# Reshaping an antibody interface with CopZ

The target was CopZ, a copper chaperone from Cytophagales. Its site combined a helical face bearing charged residues with neighbouring strands rich in polar groups.

Target sequence: MLMELLKFKTNLTSEENVATVTPMLDKKENISQWNVDTDDADHILSITGNDVDPQQVENLLQEAGFSAELLQVIGMGGSDL

Starting antibody Fv: VH: QVQLQESGPGLVKPSETLSLTCTVSGFSVSESKWHWVRQAPGKGLEWLGVIDYDGDTTYNTPFTSRLTISVDTSKNQFSLKLSSVTAADTAVYYCAREYNQYFDHWGQGTLVTVSS VL: EIVLTQSPDFQSVTPKEKVTITCRASQSLVKFLHWYQQKPDQSPKLLIKHASTLQSGIPSRFSGSGSGTDFTLTINSLEAEDAATYYCQQVSKGRSTFGQGTKLEIK

Computed backbone of the complex, before any changes:
């Protein structure tokens, strides 16, 4: 019911880096969509989903050898998405 | 540089199985998600299905009973089998790589005609 | 299932004209909407990713905008080589759908 957009600053600078974390993000059932802007200076990871725990995302990237820092959480459309 | 190339018979008889292979070069087939998309003559793009890094597949609903997608990591290929074909399955078939939730590389496409 | 509806289905256009194509999604995609160009007898080619980001190697006359359910592809000064069919596309939870396509022809 709580659909959210989360944005993280990351060090995912290349196609290979994104490919490395892709399976871990795709396996999260509460993540609906995600992308990484590798051309941006902050390499923003954007995630939409329900009740996505920012700490779990940070842990996933760390486990793969990268880092993520939560920058923003935006609620989308209130409680009845 | 990543490249994809479809191959297989261009003519298939009705009721038989359409079988295609996509050969991947410049990238390991085990490290991405791979899609099949088709396009009937004069029509739009139709997504068929995907196979992921674990060999798990997701198929477009109309095709769940007829479609099989598989991977051969030793040949760096993935394949499509579509059973019980009819003339409605005549189309150009494309393979594509998913990266960052969009399709960044496509094969050239191969026409498959279903005719007796 | 997420349905993508494009408008118009077909447009006859004049070189140097500004052309606008729309894509409407049946539910919010935020910015997770992509655009592809397909010239006759060719495979699709990625133009715009994530609503507004131009793919490397694509001319700057192409731009994308929108978020949520309403998205727009704009060609600011049409060239003859832009005669093609354009598709919007999304990927969500392992599934993909395409819009029905918009065909541009040169007058």

Numbering runs sequentially along each chain; antibody residues carry VH or VL, and unprefixed residues belong to CopZ. All structures and effects on binding described here came from prediction, with nothing measured at the bench.

In the starting model, VH K33, VH D54 and VH R97 formed salt bridges with D26, K27 and E15, respectively. VH N100 and VH Q101 hydrogen bonded to the backbone of V36 and W34, while VL F32 lay across the strands.

## Trial 1

Under Q to L at VH position 101 and D to Y at VH position 104, the predicted interface became far weaker. In CDR-H3, leucine could not reproduce glutamine's hydrogen bond to W34, although tyrosine removed a negative charge near E15. No reliable pose emerged, and neither substitution could be blamed alone.

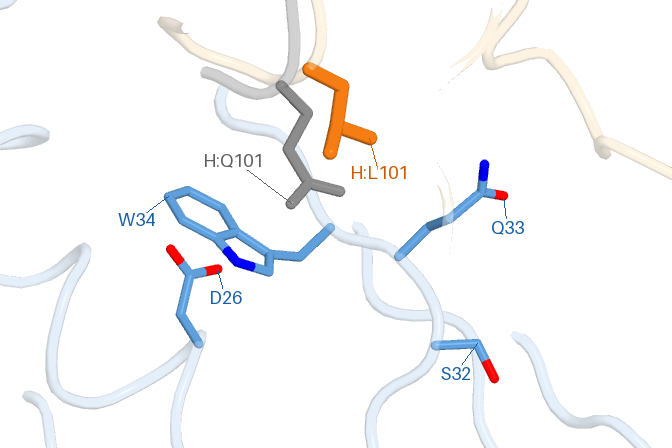
Q to L at VH position 101 near D26 and W34, with the old side chain gray, the new one orange and target residues blue. Dashes in these pictures mark polar contacts in a single prediction; only those that persist from model to model count as bonds in the text.

## Trial 2

The variant with H to R at VL position 50 performed better than the parent in the prediction and was carried forward. This CDR-L2 arginine kept histidine's packing and hydrogen bond with N35 and added a salt bridge to D37, plausibly through its greater reach and positive charge. The VH N100 backbone also gained a hydrogen bond to N35.

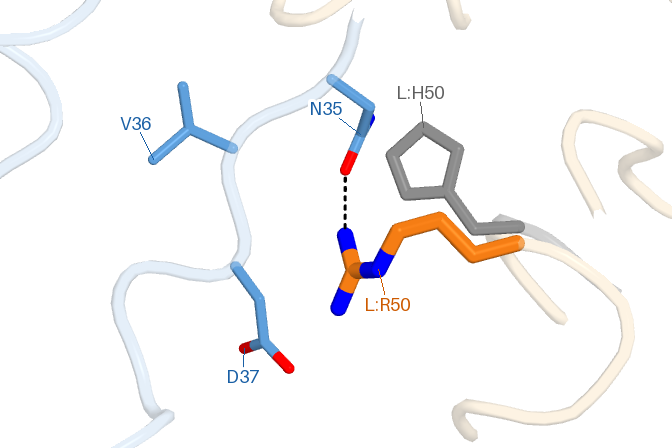
H to R at VL position 50, beside N35, V36 and D37.

## Trial 3

With F to Q at VL position 32 and R to V at VL position 50 included, the binder was expected to underperform the parent. The CDR-L1 ring had covered Q33, W34, N35, S46 and T48, whereas glutamine reached only Q33. Valine gave up the N35 hydrogen bond and D37 salt bridge. Either change could have mattered.

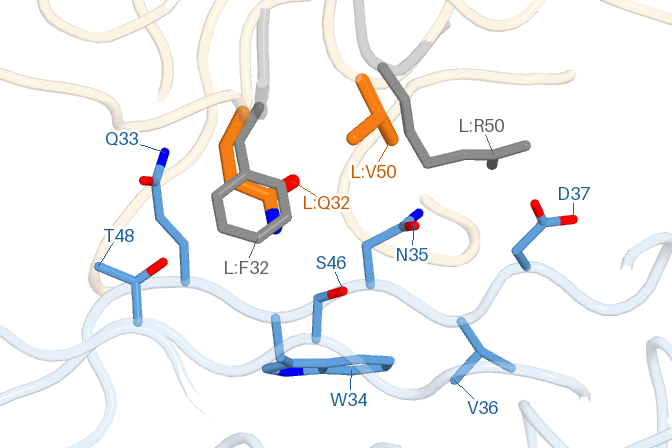
F to Q at VL position 32 and R to V at VL position 50, around Q33, N35 and D37.

## Trial 4

V to F at VL position 30 with V to Q at VL position 91 was predicted to enhance affinity, giving the next parent. Phenylalanine kept the L5 contact and exchanged M76 for T48 and L81. VL Q91 lost valine's backbone hydrogen bond to Q33, and VH Q101 lost its bond to W34. Broader packing may have compensated, but the pair shared the credit.

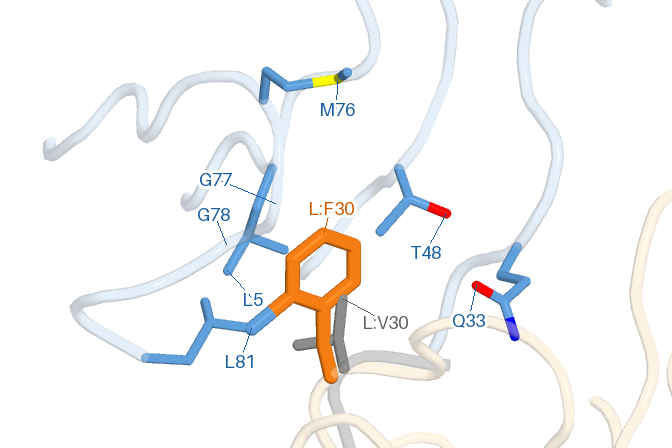
V to F at VL position 30, near L5, T48, M76 and L81.

## Trial 5

Modelled together, N to Q at VH position 100 and Q to Y at VL position 90 appeared to impair binding severely. The longer amide still bonded to the V36 backbone but lost its hydrogen bonds to N35, and VH Q101 let go of D26 and W34. Tyrosine's new bond to Q33 apparently could not offset a disturbed CDR-H3.

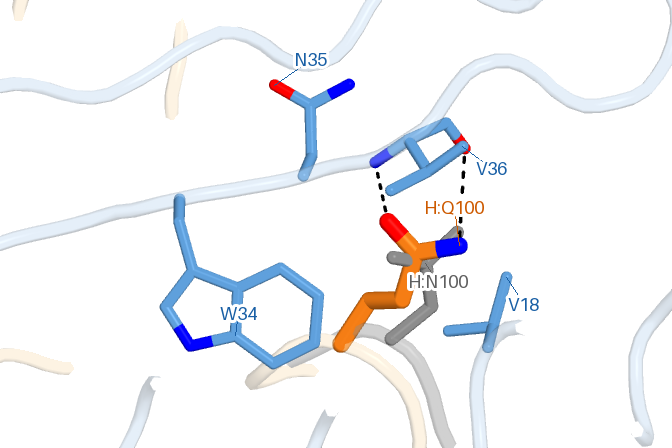
N to Q at VH position 100, beside V18, W34, N35 and V36.

## Trial 6

Under L to F at VL position 29, the modelled interface became neither stronger nor weaker, and the parent stayed. The ring rested against Q33, which leucine had only grazed, while VL F30 traded T48 for K7. Packing seemed merely redistributed.

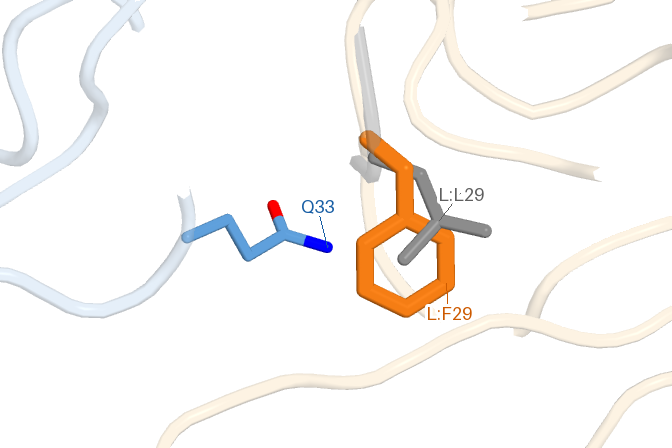
L to F at VL position 29, beside Q33.

## Trial 7

The variant with Q to V at VH position 101 and F to S at VL position 30 was computed to perform far worse than the parent. Glutamine had bonded to D26 and leaned on W34; phenylalanine had met L5, T48 and L81. The complex could not be placed reliably, leaving the new contacts unknown.

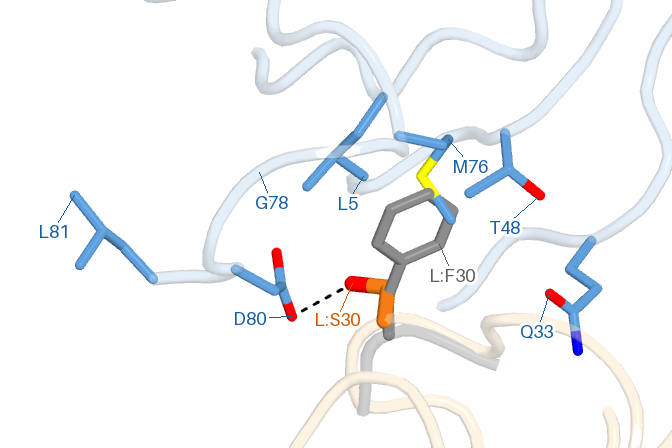
F to S at VL position 30, near L5, T48 and L81.

## Trial 8

With only F to S at VL position 30 included, the binder was predicted to track the parent closely, and the parent was retained. Serine just brushed L5 and M76, while VL F32 picked up L5, perhaps compensating. This implicated VH V101 in the previous collapse, probably because valine lacks glutamine's reach and hydrogen bonding.

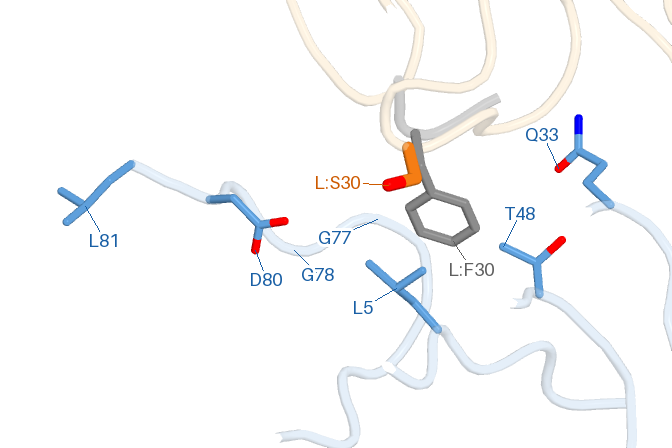
F to S at VL position 30, with L5, Q33 and T48.

## Trial 9

N to L at VH position 100 was predicted to reduce affinity sharply. Leucine contacted V18, W34, N35 and V36, but the side-chain hydrogen bonds to N35 and the V36 backbone disappeared, and VH Q101 again released D26 and W34. Hydrophobic packing seemed a poor replacement for a well-placed amide.

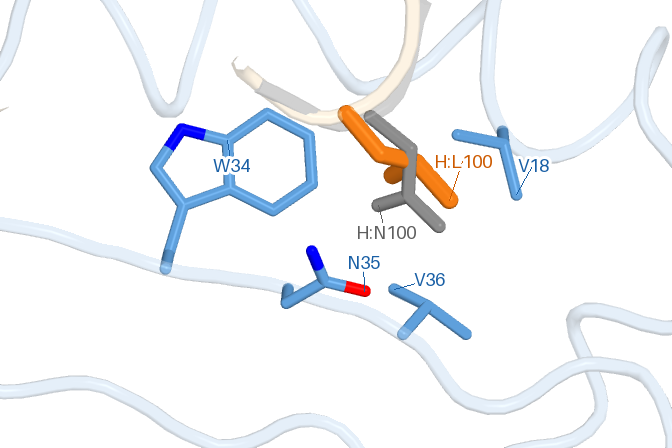
N to L at VH position 100, among V18, W34, N35 and V36.

## Trial 10

S to Y at VL position 92 appeared to enhance binding in the model and joined the parent. Serine had contacted only Q33; the CDR-L3 tyrosine also covered M3 and S32. That extra buried surface probably outweighed the loss of the hydrogen bond between VH Y53 and D26.

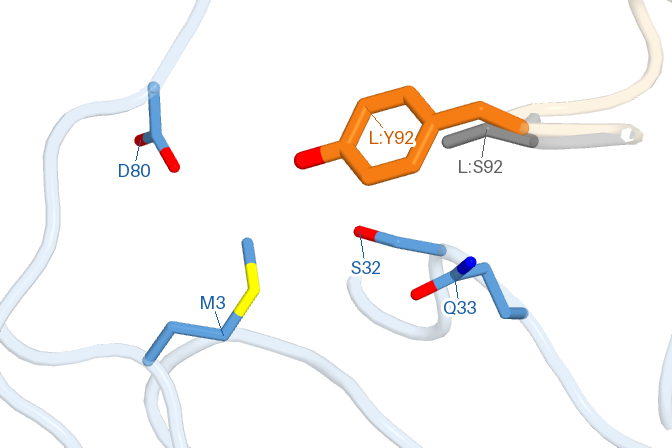
S to Y at VL position 92, beside M3, S32 and Q33.

## Trial 11

Under N to V at VH position 100, the predicted interface became much weaker. There was no trustworthy pose to inspect, but valine's side chain cannot make asparagine's hydrogen bonds to N35 and V36. Together with the leucine and glutamine variants, this suggested that both polarity and length mattered.

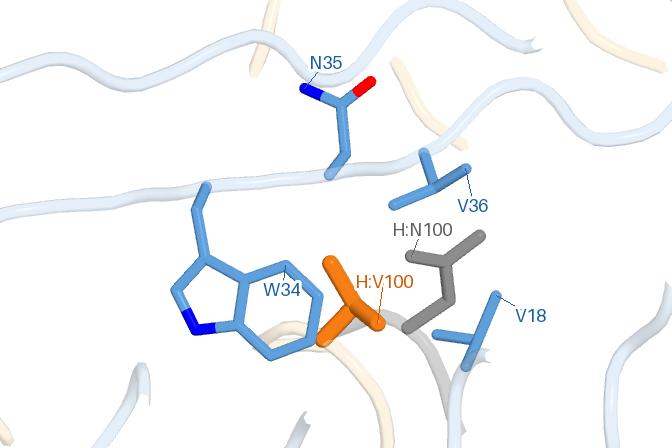
N to V at VH position 100, near N35 and V36.

## Trial 12

The variant with F to R at VL position 32 performed far worse than the parent in the model. Of the ring's broad footprint across the strands, arginine kept only Q33, and the VH N100 backbone lost its bond to N35. A flexible, charged side chain presumably fitted this surface poorly.

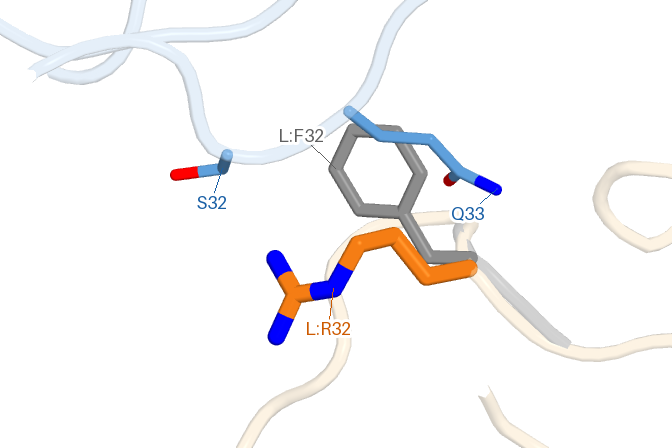
F to R at VL position 32 near S32 and Q33, with the old binder laid onto the new pose.

## Trial 13

With F to G at VL position 30, R to H at VL position 50 and Y to N at VL position 92 included, the binder was expected to fall far short of the parent. Glycine and asparagine made only glancing contact where rings had packed, and histidine held N35 but missed D37. Since serine had been tolerated at VL position 30, losing that ring alone seemed an insufficient explanation.

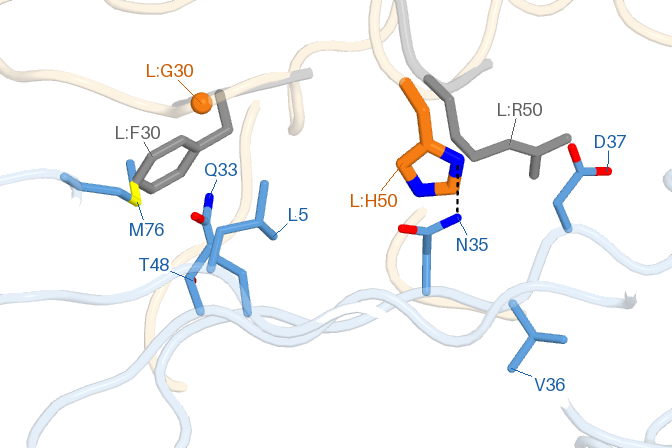
R to H at VL position 50 and F to G at VL position 30, around L5, N35, D37 and M76.

## Trial 14

F to M at VL position 32 was predicted to preserve affinity, and the parent kept phenylalanine. Methionine lost L5 and T48 but still covered Q33, W34, N35 and S46. Set against glutamine and arginine, this suggested that hydrophobic bulk mattered more than aromaticity.

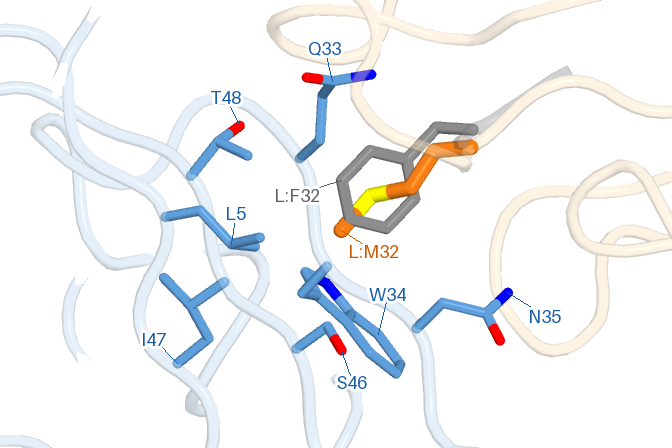
F to M at VL position 32, near Q33, W34, N35 and S46.

## Trial 15

Modelled together, K to Y at VH position 33, Y to T at VH position 99 and R to Y at VL position 50 appeared to impair binding greatly. They removed the charges paired with D26 and D37, plus the ring against E15 and V18. No dependable pose resulted, and their individual costs remained unresolved.

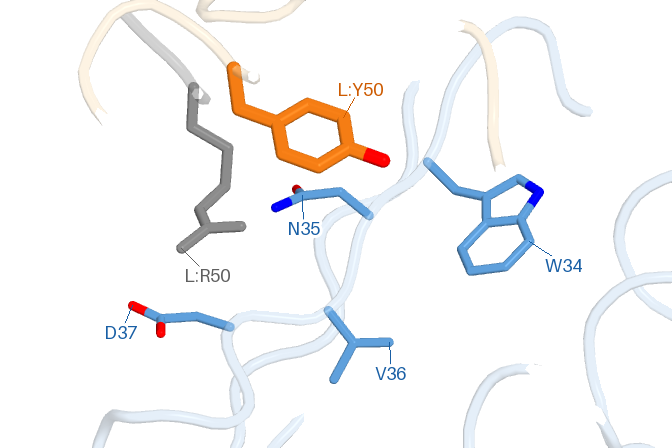
R to Y at VL position 50, near N35 and D37.

## Trial 16

Under Y to R at VH position 102, F to W at VL position 30 and Y to F at VL position 92, the predicted interface became stronger, and all were kept. Arginine hydrogen bonded to N35, which tyrosine had scarcely reached. Tryptophan retained L5, T48 and M76 and added E4, I74 and G75, while phenylalanine preserved the packing against M3, S32 and Q33. Both the new bond and the wider ring may have helped, but neither was isolated.

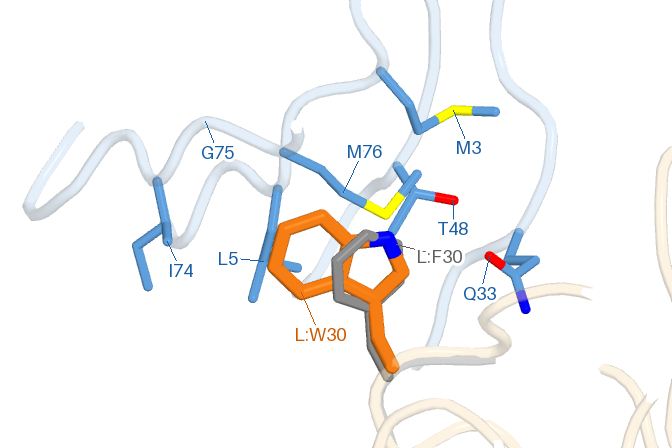
F to W at VL position 30, among L5, T48, I74, G75 and M76.

## What the predictions favored

The best design came from trial 16 and was predicted to bind far better than the start, carrying VH R102, VL W30, VL R50, VL Q91 and VL F92.

Final sequences: VH: QVQLQESGPGLVKPSETLSLTCTVSGFSVSESKWHWVRQAPGKGLEWLGVIDYDGDTTYNTPFTSRLTISVDTSKNQFSLKLSSVTAADTAVYYCAREYNQRFDHWGQGTLVTVSS VL: EIVLTQSPDFQSVTPKEKVTITCRASQSLWKFLHWYQQKPDQSPKLLIKRASTLQSGIPSRFSGSGSGTDFTLTINSLEAEDAATYYCQQQFKGRSTFGQGTKLEIK

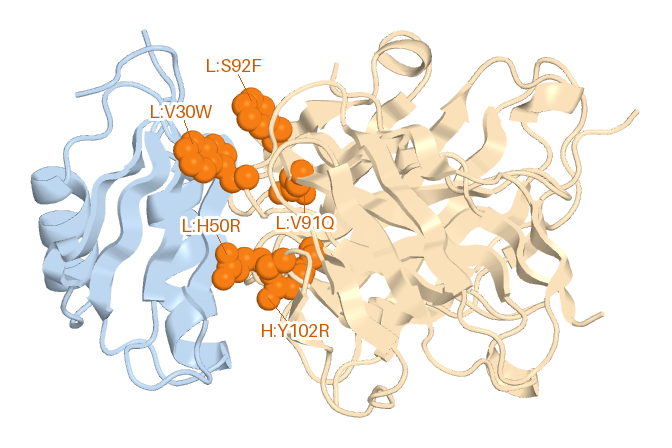
The final complex, with CopZ pale blue, the binder pale orange and side chains differing from the start as orange spheres.

The predictions favored a polar CDR-H3 against the strand from S32 to V36: asparagine at VH position 100 for the V36 backbone, and glutamine at VH position 101 for D26 and W34. Beside these, they favored phenylalanine or methionine at VL position 32 and an aromatic ring at VL position 92. Arginine helped at VL position 50, although its D37 salt bridge was absent from the final model. VL position 30 was more permissive, tolerating serine and packing most widely as tryptophan.

The salt bridges from VH K33, VH D54 and VH R97 to the helical face persisted, though none was tested alone. The predictions argued most clearly against replacing the CDR-H3 amides with aliphatic side chains or putting arginine at VL position 32.